Student: The site that interests me features a tyrosine on a strand of an acyl-CoA thioester hydrolase from Halohasta, with helices nearby.

The target sequence is MRLVHWLESSNTSVALGEESTVPSVHMDGTQRTSMDVDHPVTIPVPVRFRDLDPLGHVNNAVHASYIEEARVAYFKRVLDIDLDTVGTVVASLSIDYRQPIELGDELVVEIRVPKIGTTSLTTEYELRADGDVVATATVVQVLYDYEEDEPTPIPDDWRSTIERFEDHDTE

The starting minibinder is SDYYDVLPVMDAILRRELPAGPPHAVVDFLLDPRAGKLHVTLTIEQDGEERVARYEYPLEDVRVRQ

Co-folded model of the target and the binder:
Amino acid sequence: MRLVHWLESSNTSVALGEESTVPSVHMDGTQRTSMDVDHPVTIPVPVRFRDLDPLGHVNNAVHASYIEEARVAYFKRVLDIDLDTVGTVVASLSIDYRQPIELGDELVVEIRVPKIGTTSLTTEYELRADGDVVATATVVQVLYDYEEDEPTPIPDDWRSTIERFEDHDTE
Amino acid sequence: SDYYDVLPVMDAILRRELPAGPPHAVVDFLLDPRAGKLHVTLTIEQDGEERVARYEYPLEDVRVRQ
């Protein structure tokens, strides 16, 4: 089993040092039809009645699905990649629950990529309900070749694209 | 082909152990392939007291067969 190797290779980080808040359009030889993506990536997530526990709060198990939707959106908007076409393993997931989420809340999920390892991506999340931070999360995912049972390197074009996108972050 | 998905195990644990929102909680899931385990830590603050619960599951439990 080669799964153990990806844990040891995840120490690499991405340095983010850009001052500018002005979005830019980048054309790098890939066919991307929606290059004017605001930083950071945020998505609205509908709170559904079926998400609620008997007390009228979103069940704590549901937050992971909101987080996953934000990750799907990041891959599509920033990389133009359908996440379901990529072999990955979620190596770790941490959720900090701060306040309950209720029906009728305007839930928004923000996602950033503060770190890119050799084979891993670290994603960080803020969940806001009506502007208040109700939860935060961190996910480490590893690109994985399930046929060879081993991690695969983050492609250079993914790394470059994510680094440029995240460098628009304000300091 | 087979793959790993922690979400069904995580969903089951959270619905059982943390179904309603306490004032503050932290949930950590970590795959430990060296030990062949999934580690889960729940840190729950309630009434000024902190409780920590730890669970371990074999990686086989998060393996999805196709």

How do they meet?

Tutor: The binder's second strand pairs with the target's strand from A91 to that tyrosine, Y97. The binder's first helix lies against target A61 and A64, and its first strand reaches target Y146. All structures and binding effects here are computed, and none is an experimental measurement.

Student: Binder Y3 rests on target Y146, and helix residue M10 on target A64 and L93. Do Y3->D and M10->Q make a weaker binder?

Tutor: Yes, far weaker by prediction, and the model cannot place it reliably. Both replacements trade hydrophobic surface for polarity, so either could be responsible.

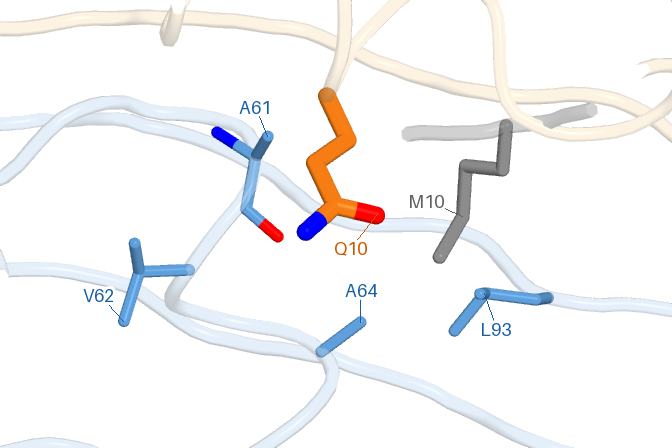
M10->Q is overlaid on the earlier pose near target A61, A64 and L93, with the old side chain gray, the new one orange and the target blue. Only one of the repeated predictions is pictured each time, with dashes for its possible hydrogen bonds; the text goes by what most predictions agree on, which may be fewer bonds.

Student: Loop residue A20 grazes target D53, L55 and N60, while P33, on the second strand, touches target L3. Are A20->N and P33->R bad news?

Tutor: Yes, predicted binding suffers. N20 only brushes target L55, R33 finds no lasting partner, and the binder shifts, losing the hydrogen bond from its L18 backbone to target N60. That loss may explain the drop.

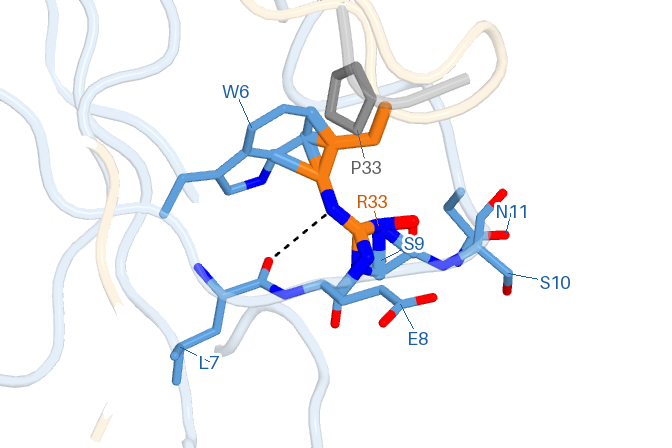
P33->R is shown near target W6, L7 and E8, with the old binder overlaid on the new pose.

Student: Binder Y4 contacts target L3 and Y146, bonding to the latter through its backbone. Does Y4->W gain or lose affinity?

Tutor: Neither; predicted affinity is conserved. Tryptophan lies against target V89 and Y146 without that bond, so another aromatic ring seems an adequate substitute.

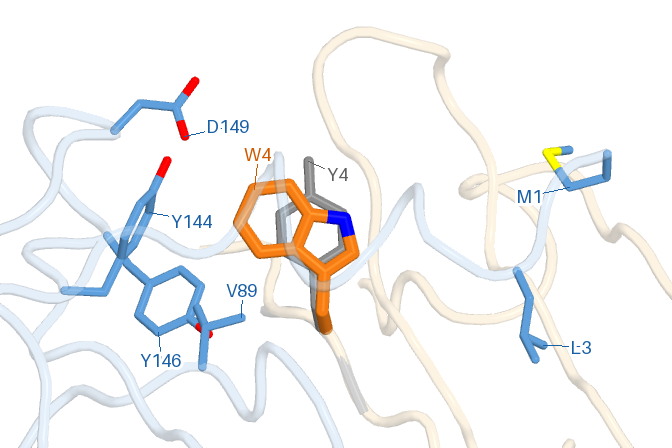
Y4->W is shown with target L3, V89 and Y146.

Student: Binder A25 pairs backbones with target Y97 and nestles against it. Would A25->Y, with P33->F removing the proline beside target L3, weaken binding?

Tutor: Yes, greatly, the model predicts. Y25 keeps the pairing and hydrogen-bonds to target N60, and F33 meets target V89. But the binder moves, pulling its Y3 and M10 from their original partners. The added bulk may not fit the original pose.

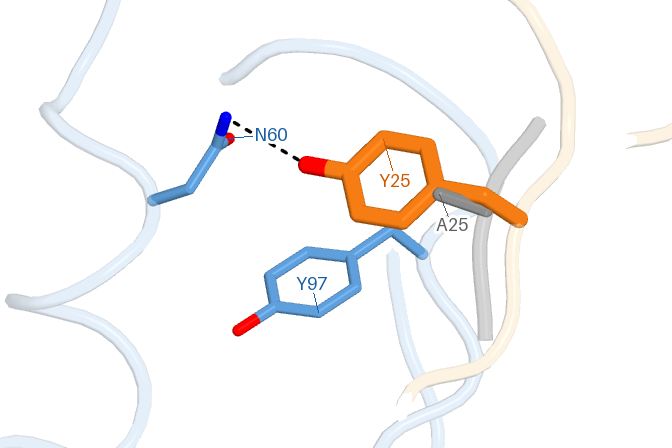
A25->Y is shown with target N60 and Y97.

Student: Is A25->S alone bad news for that spot against target Y97?

Tutor: Yes, predicted binding falls sharply. The backbone pairing survives, but the packing on Y97 goes, and the shifted binder loses its L18 bond to target N60. Serine is nearly alanine's size, so polarity is probably unwelcome here.

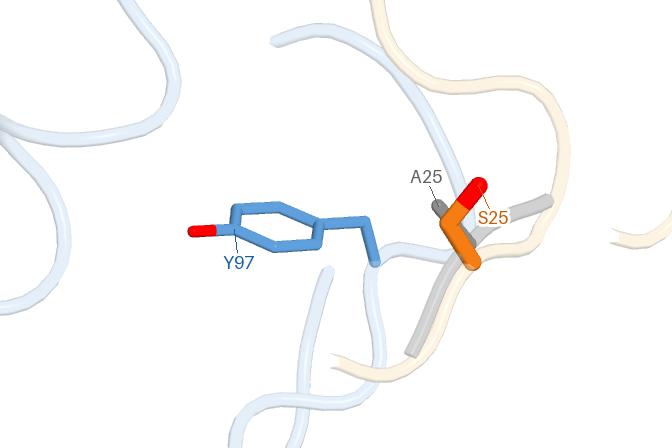
A25->S is shown with target Y97.

Student: On the pairing strand, binder D28 hydrogen-bonds to target S94. Does D28->E gain or lose affinity?

Tutor: Neither, by prediction. Glutamate merely skims target A91 and S92, and the binder slides so that its P23 pairs with target Y97 in place of A25. The new pairing may offset the losses.

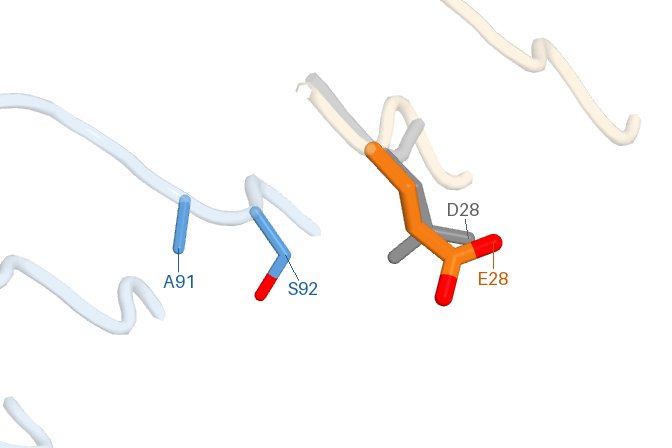
D28->E is shown near target A91 and S92, with the old binder overlaid on the new pose.

Student: The backbone of loop residue P19 bonds to target N59, and strand residue V26 leans on target D96. Do P19->L and V26->L weaken the binder?

Tutor: Yes, it is predicted to be much weaker. L19 hardly reaches target N60, L26 moves to target S94, and binder L18 lets go of N60. Proline restricts the backbone, so its removal might loosen the loop, though L26 could also contribute.

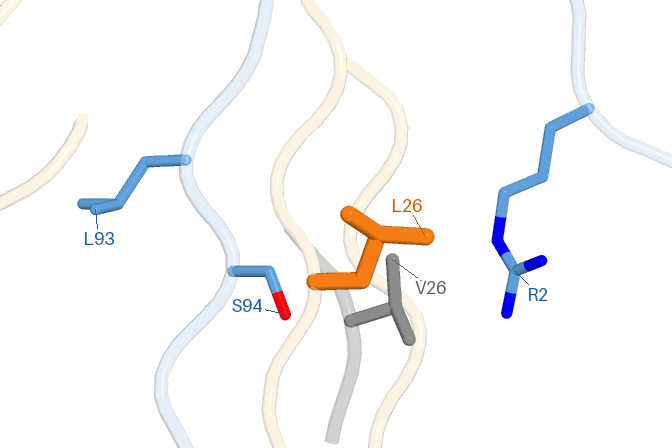
V26->L is shown near target L93 and S94, with the old binder overlaid on the new pose.

Student: Binder D28 bonds to target S94, and F29 pairs backbones with target L93. Are D28->M and F29->I bad news?

Tutor: Yes, modelled binding declines. Both new side chains pack against those same partners, but the pose changes, costing contacts with target N59, N60 and A64. Local packing apparently fails to repay losses elsewhere.

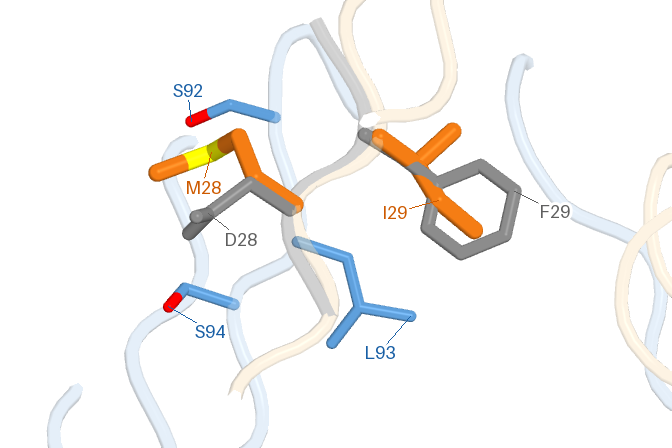
D28->M and F29->I are shown with target S92, L93 and S94.

Student: Binder D2 scarcely meets target Y146, and V26 sits on target D96. Does a variant with D2->Y and V26->R gain or lose?

Tutor: It gains predicted affinity and becomes the parent sequence. Y2 lies loosely near target Y146 and D149, and R26 near target S94 through Y97. Binder D11 now packs against target A61, and V27 against target I95. Arginine might suit the acidic D96, but these light contacts don't settle the cause.

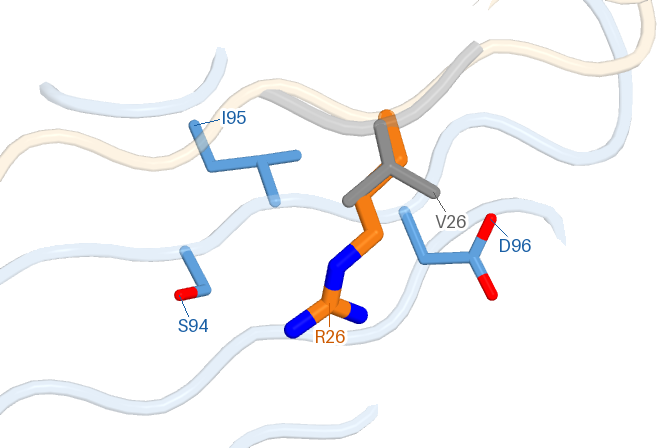
V26->R is shown with target S94, I95 and D96.

Student: In this parent sequence, P33 touches target L3 and V4. Does P33->I make a weaker binder?

Tutor: Stronger, in fact, by prediction, so it is carried forward. The binder resettles with isoleucine against target Y144. A medium hydrophobic side chain may fit where arginine or phenylalanine does not, although those two come with other replacements.

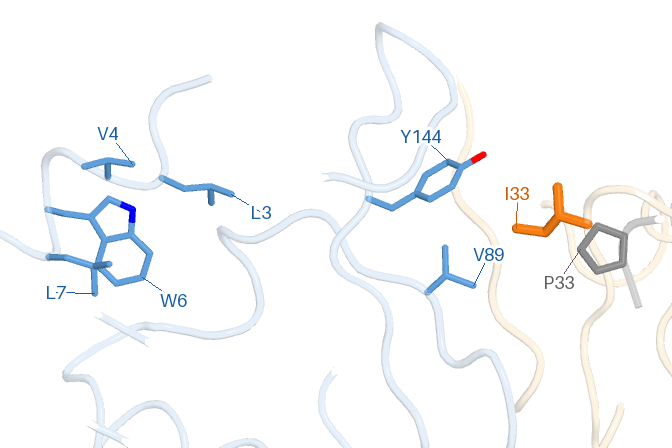
P33->I is shown with target L3, V4 and Y144.

Student: Helix residue D11 now only grazes target A61. Is D11->Q bad news?

Tutor: No, the prediction is neutral, and the parent sequence stays. The longer glutamine hydrogen-bonds to target S65 and the backbone of A61, but binder M10 leaves target A64 as the pose adjusts. The effects may cancel.

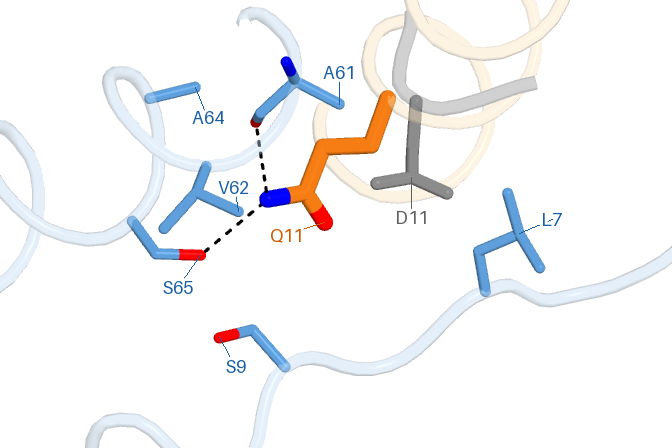
D11->Q is shown with target A61, A64 and S65.

Student: Binder A25 lies on target Y97, and R26 brushes target S94, I95 and D96. Do A25->L and R26->Y gain or lose affinity?

Tutor: They lose heavily in the model. L25 contacts target N60 and Y97, and Y26 hydrogen-bonds to target S94, yet binder L18 loses its packing on N60 and Y97. Leucine at 25 plausibly crowds it out, though Y26 may share the blame.

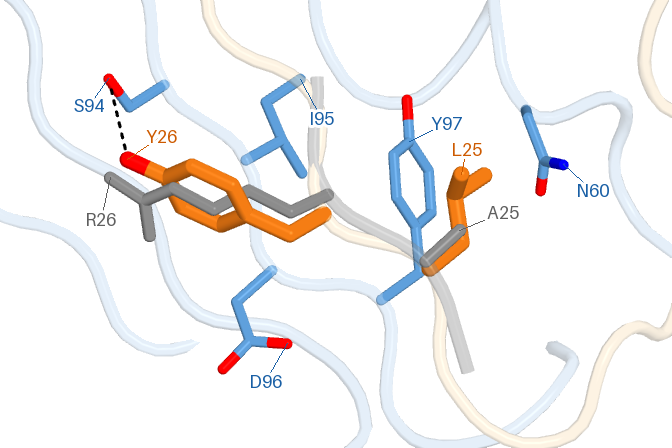
A25->L and R26->Y are shown with target N60, S94 and Y97.

Student: Binder Y2 now contacts target Y146 and hydrogen-bonds to D149, while loop residue H24 skims target Y97 and R98. Do Y2->D and H24->R weaken binding?

Tutor: No, they are predicted to be equivalent. D2 keeps only a faint touch on Y146, and R24 lies against R98 despite their like charges. The tyrosine's contacts seem dispensable, unless R24 compensates.

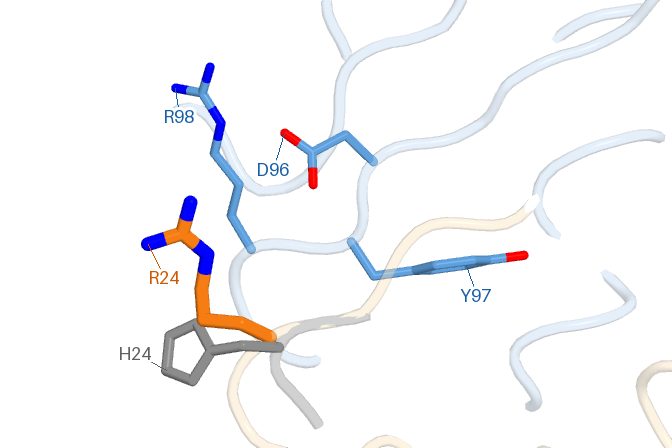
H24->R is shown with target D96, Y97 and R98.

Student: Helix residue L7 lightly meets target A64, E68 and L93, and loop residue L18 holds target N60 and Y97. Are L7->I and L18->K bad news?

Tutor: Yes, computed binding drops. I7 settles on A64, but K18 makes no stable contact in the altered pose. A charged lysine probably replaces leucine poorly beside Y97, though its effect isn't isolated.

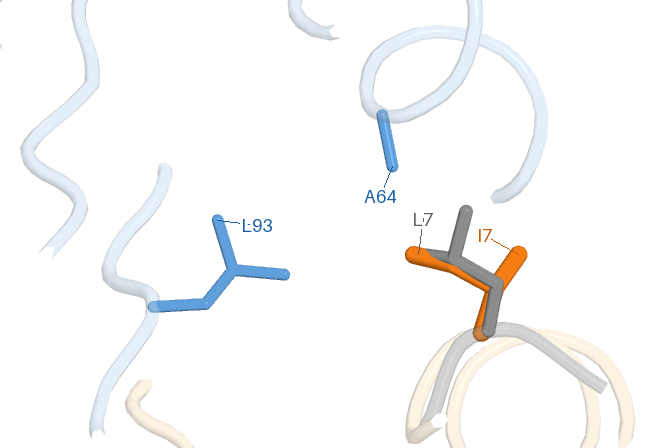
L7->I is shown near target A64 and L93, with the old binder overlaid on the new pose.

Student: Binder Y4 covers target V89, Y144 and Y146, and helix residue L14 rests on target A61. Do Y4->E and L14->N gain or lose?

Tutor: They lose a great deal of predicted affinity. N14 hydrogen-bonds to target N60, but E4 is left without a partner, and binder Y2 and Y3 come off target Y146. Polar side chains likely suit these hydrophobic surfaces badly.

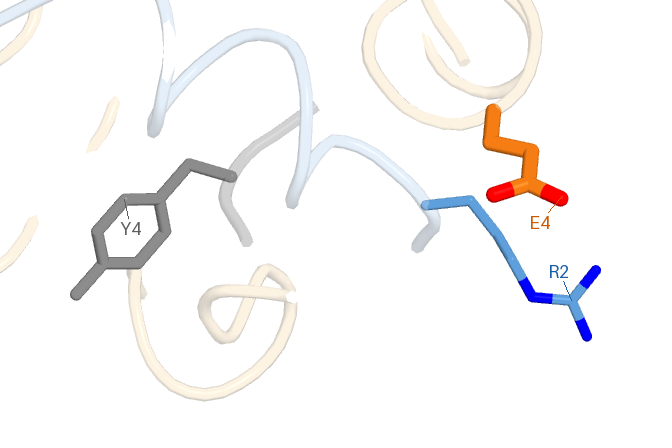
Y4->E is shown near target R2, with the old binder overlaid on the new pose.

Student: Histidine 24 of the binder barely reaches target Y97 and R98. Does H24->R alone make it weaker?

Tutor: Not weaker, just equivalent in the model. A salt bridge to target D96 may be balanced by repulsion from R98. Since the result is similar with or without Y2->D, binder Y2 probably adds little.

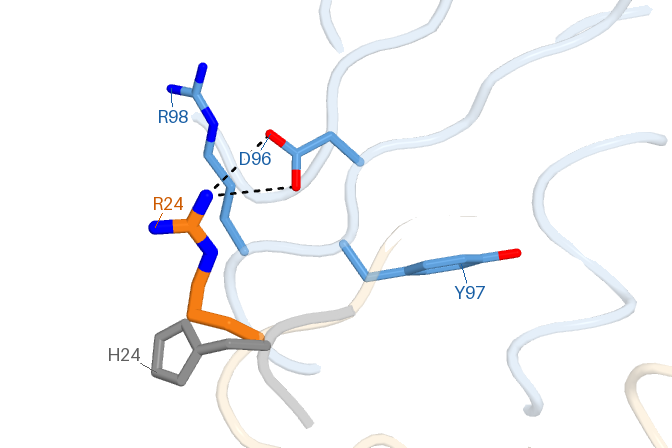
H24->R is shown beside target D96, Y97 and R98.

Student: Binder D11 grazes target A61, and strand residue L30 grazes target A91 and S92. Is D11->Q with L30->R bad news?

Tutor: No, good news: predicted binding rises, making this the parent sequence. Q11 again bonds to target A61 and S65, while R30 lies along S92 and hydrogen-bonds to it. With the shift, binder Y4 leaves target V89 and Y144. Because D11->Q alone is neutral, R30 appears to make the difference, perhaps in concert with Q11.

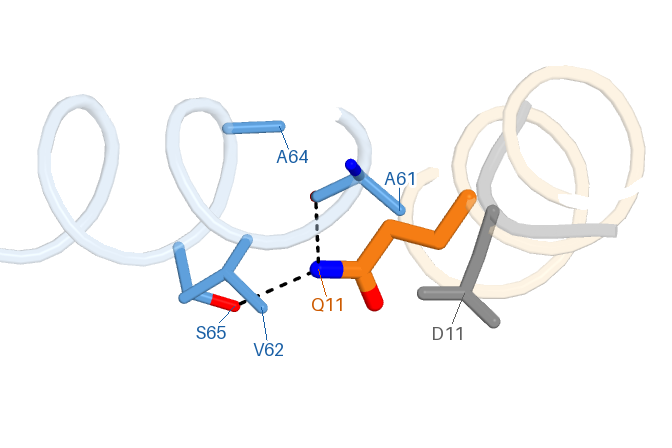
D11->Q is shown beside target A61, V62, A64 and S65.

Student: Loop residue P23 touches target P100, and D28 bonds to target S94. Do P23->L and D28->V gain or lose?

Tutor: Neither; computed affinity holds, so the parent sequence stays. L23 moves onto target N60 and Y97, and V28 packs against S94. The backbone of binder G21 bonds to N60 in place of L18, which may compensate.

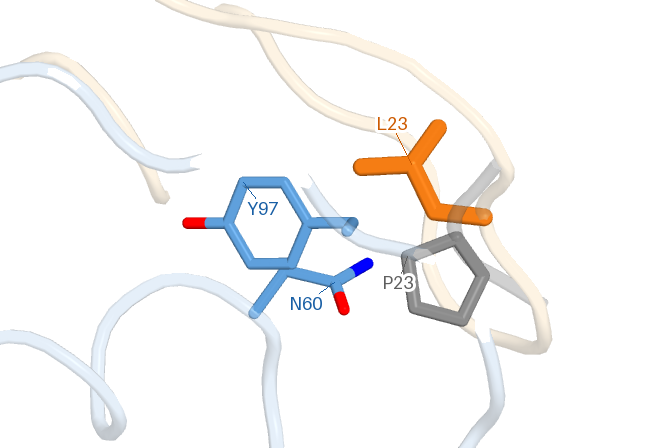
P23->L is shown near target N60 and Y97, with the old binder overlaid on the new pose.

Student: Which design comes out best overall?

Tutor: The one carrying D2->Y, D11->Q, V26->R, L30->R and P33->I. It is predicted to bind far better than the start, with a confidently modelled interface.

Its sequence is SYYYDVLPVMQAILRRELPAGPPHARVDFRLDIRAGKLHVTLTIEQDGEERVARYEYPLEDVRVRQ

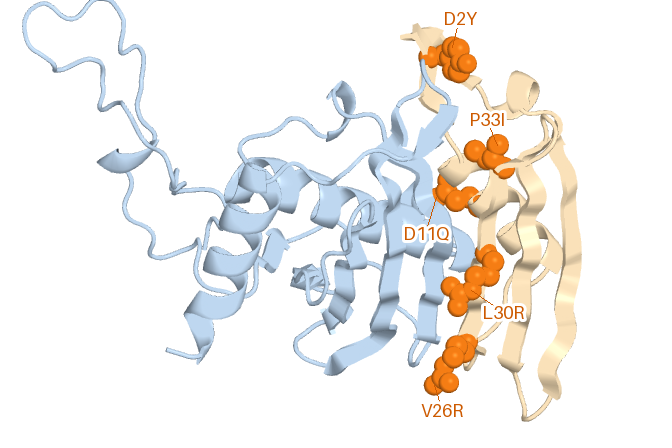
The whole final complex has the target pale blue, the binder pale orange, and side chains that differ from the start as orange spheres.

Student: So what does this target want from a binder?

Tutor: The predictions favor a strand whose positions 25, 27, 29 and 31 pair backbones with target Y97, I95, L93 and A91. Position 25 prefers small, nonpolar alanine, with hydrophobic residues at the other three. Arginine at 30 suits target S92, apparently with glutamine at 11 reaching target A61 and S65. Isoleucine at 33 and arginine at 26 belong to improved variants, though neither holds a firm contact in the final model.

They also favor aromatic rings at binder 3 and 4 against target Y146, hydrophobic residues at 10 and 14 facing target L93 and A61, and leucine at 18 beside target N60 and Y97. Binder positions 2, 24 and 28 seem more tolerant. Avoid polarity or bulk at 25, polar replacements on those hydrophobic surfaces, and local contacts that come at the cost of the surrounding interface.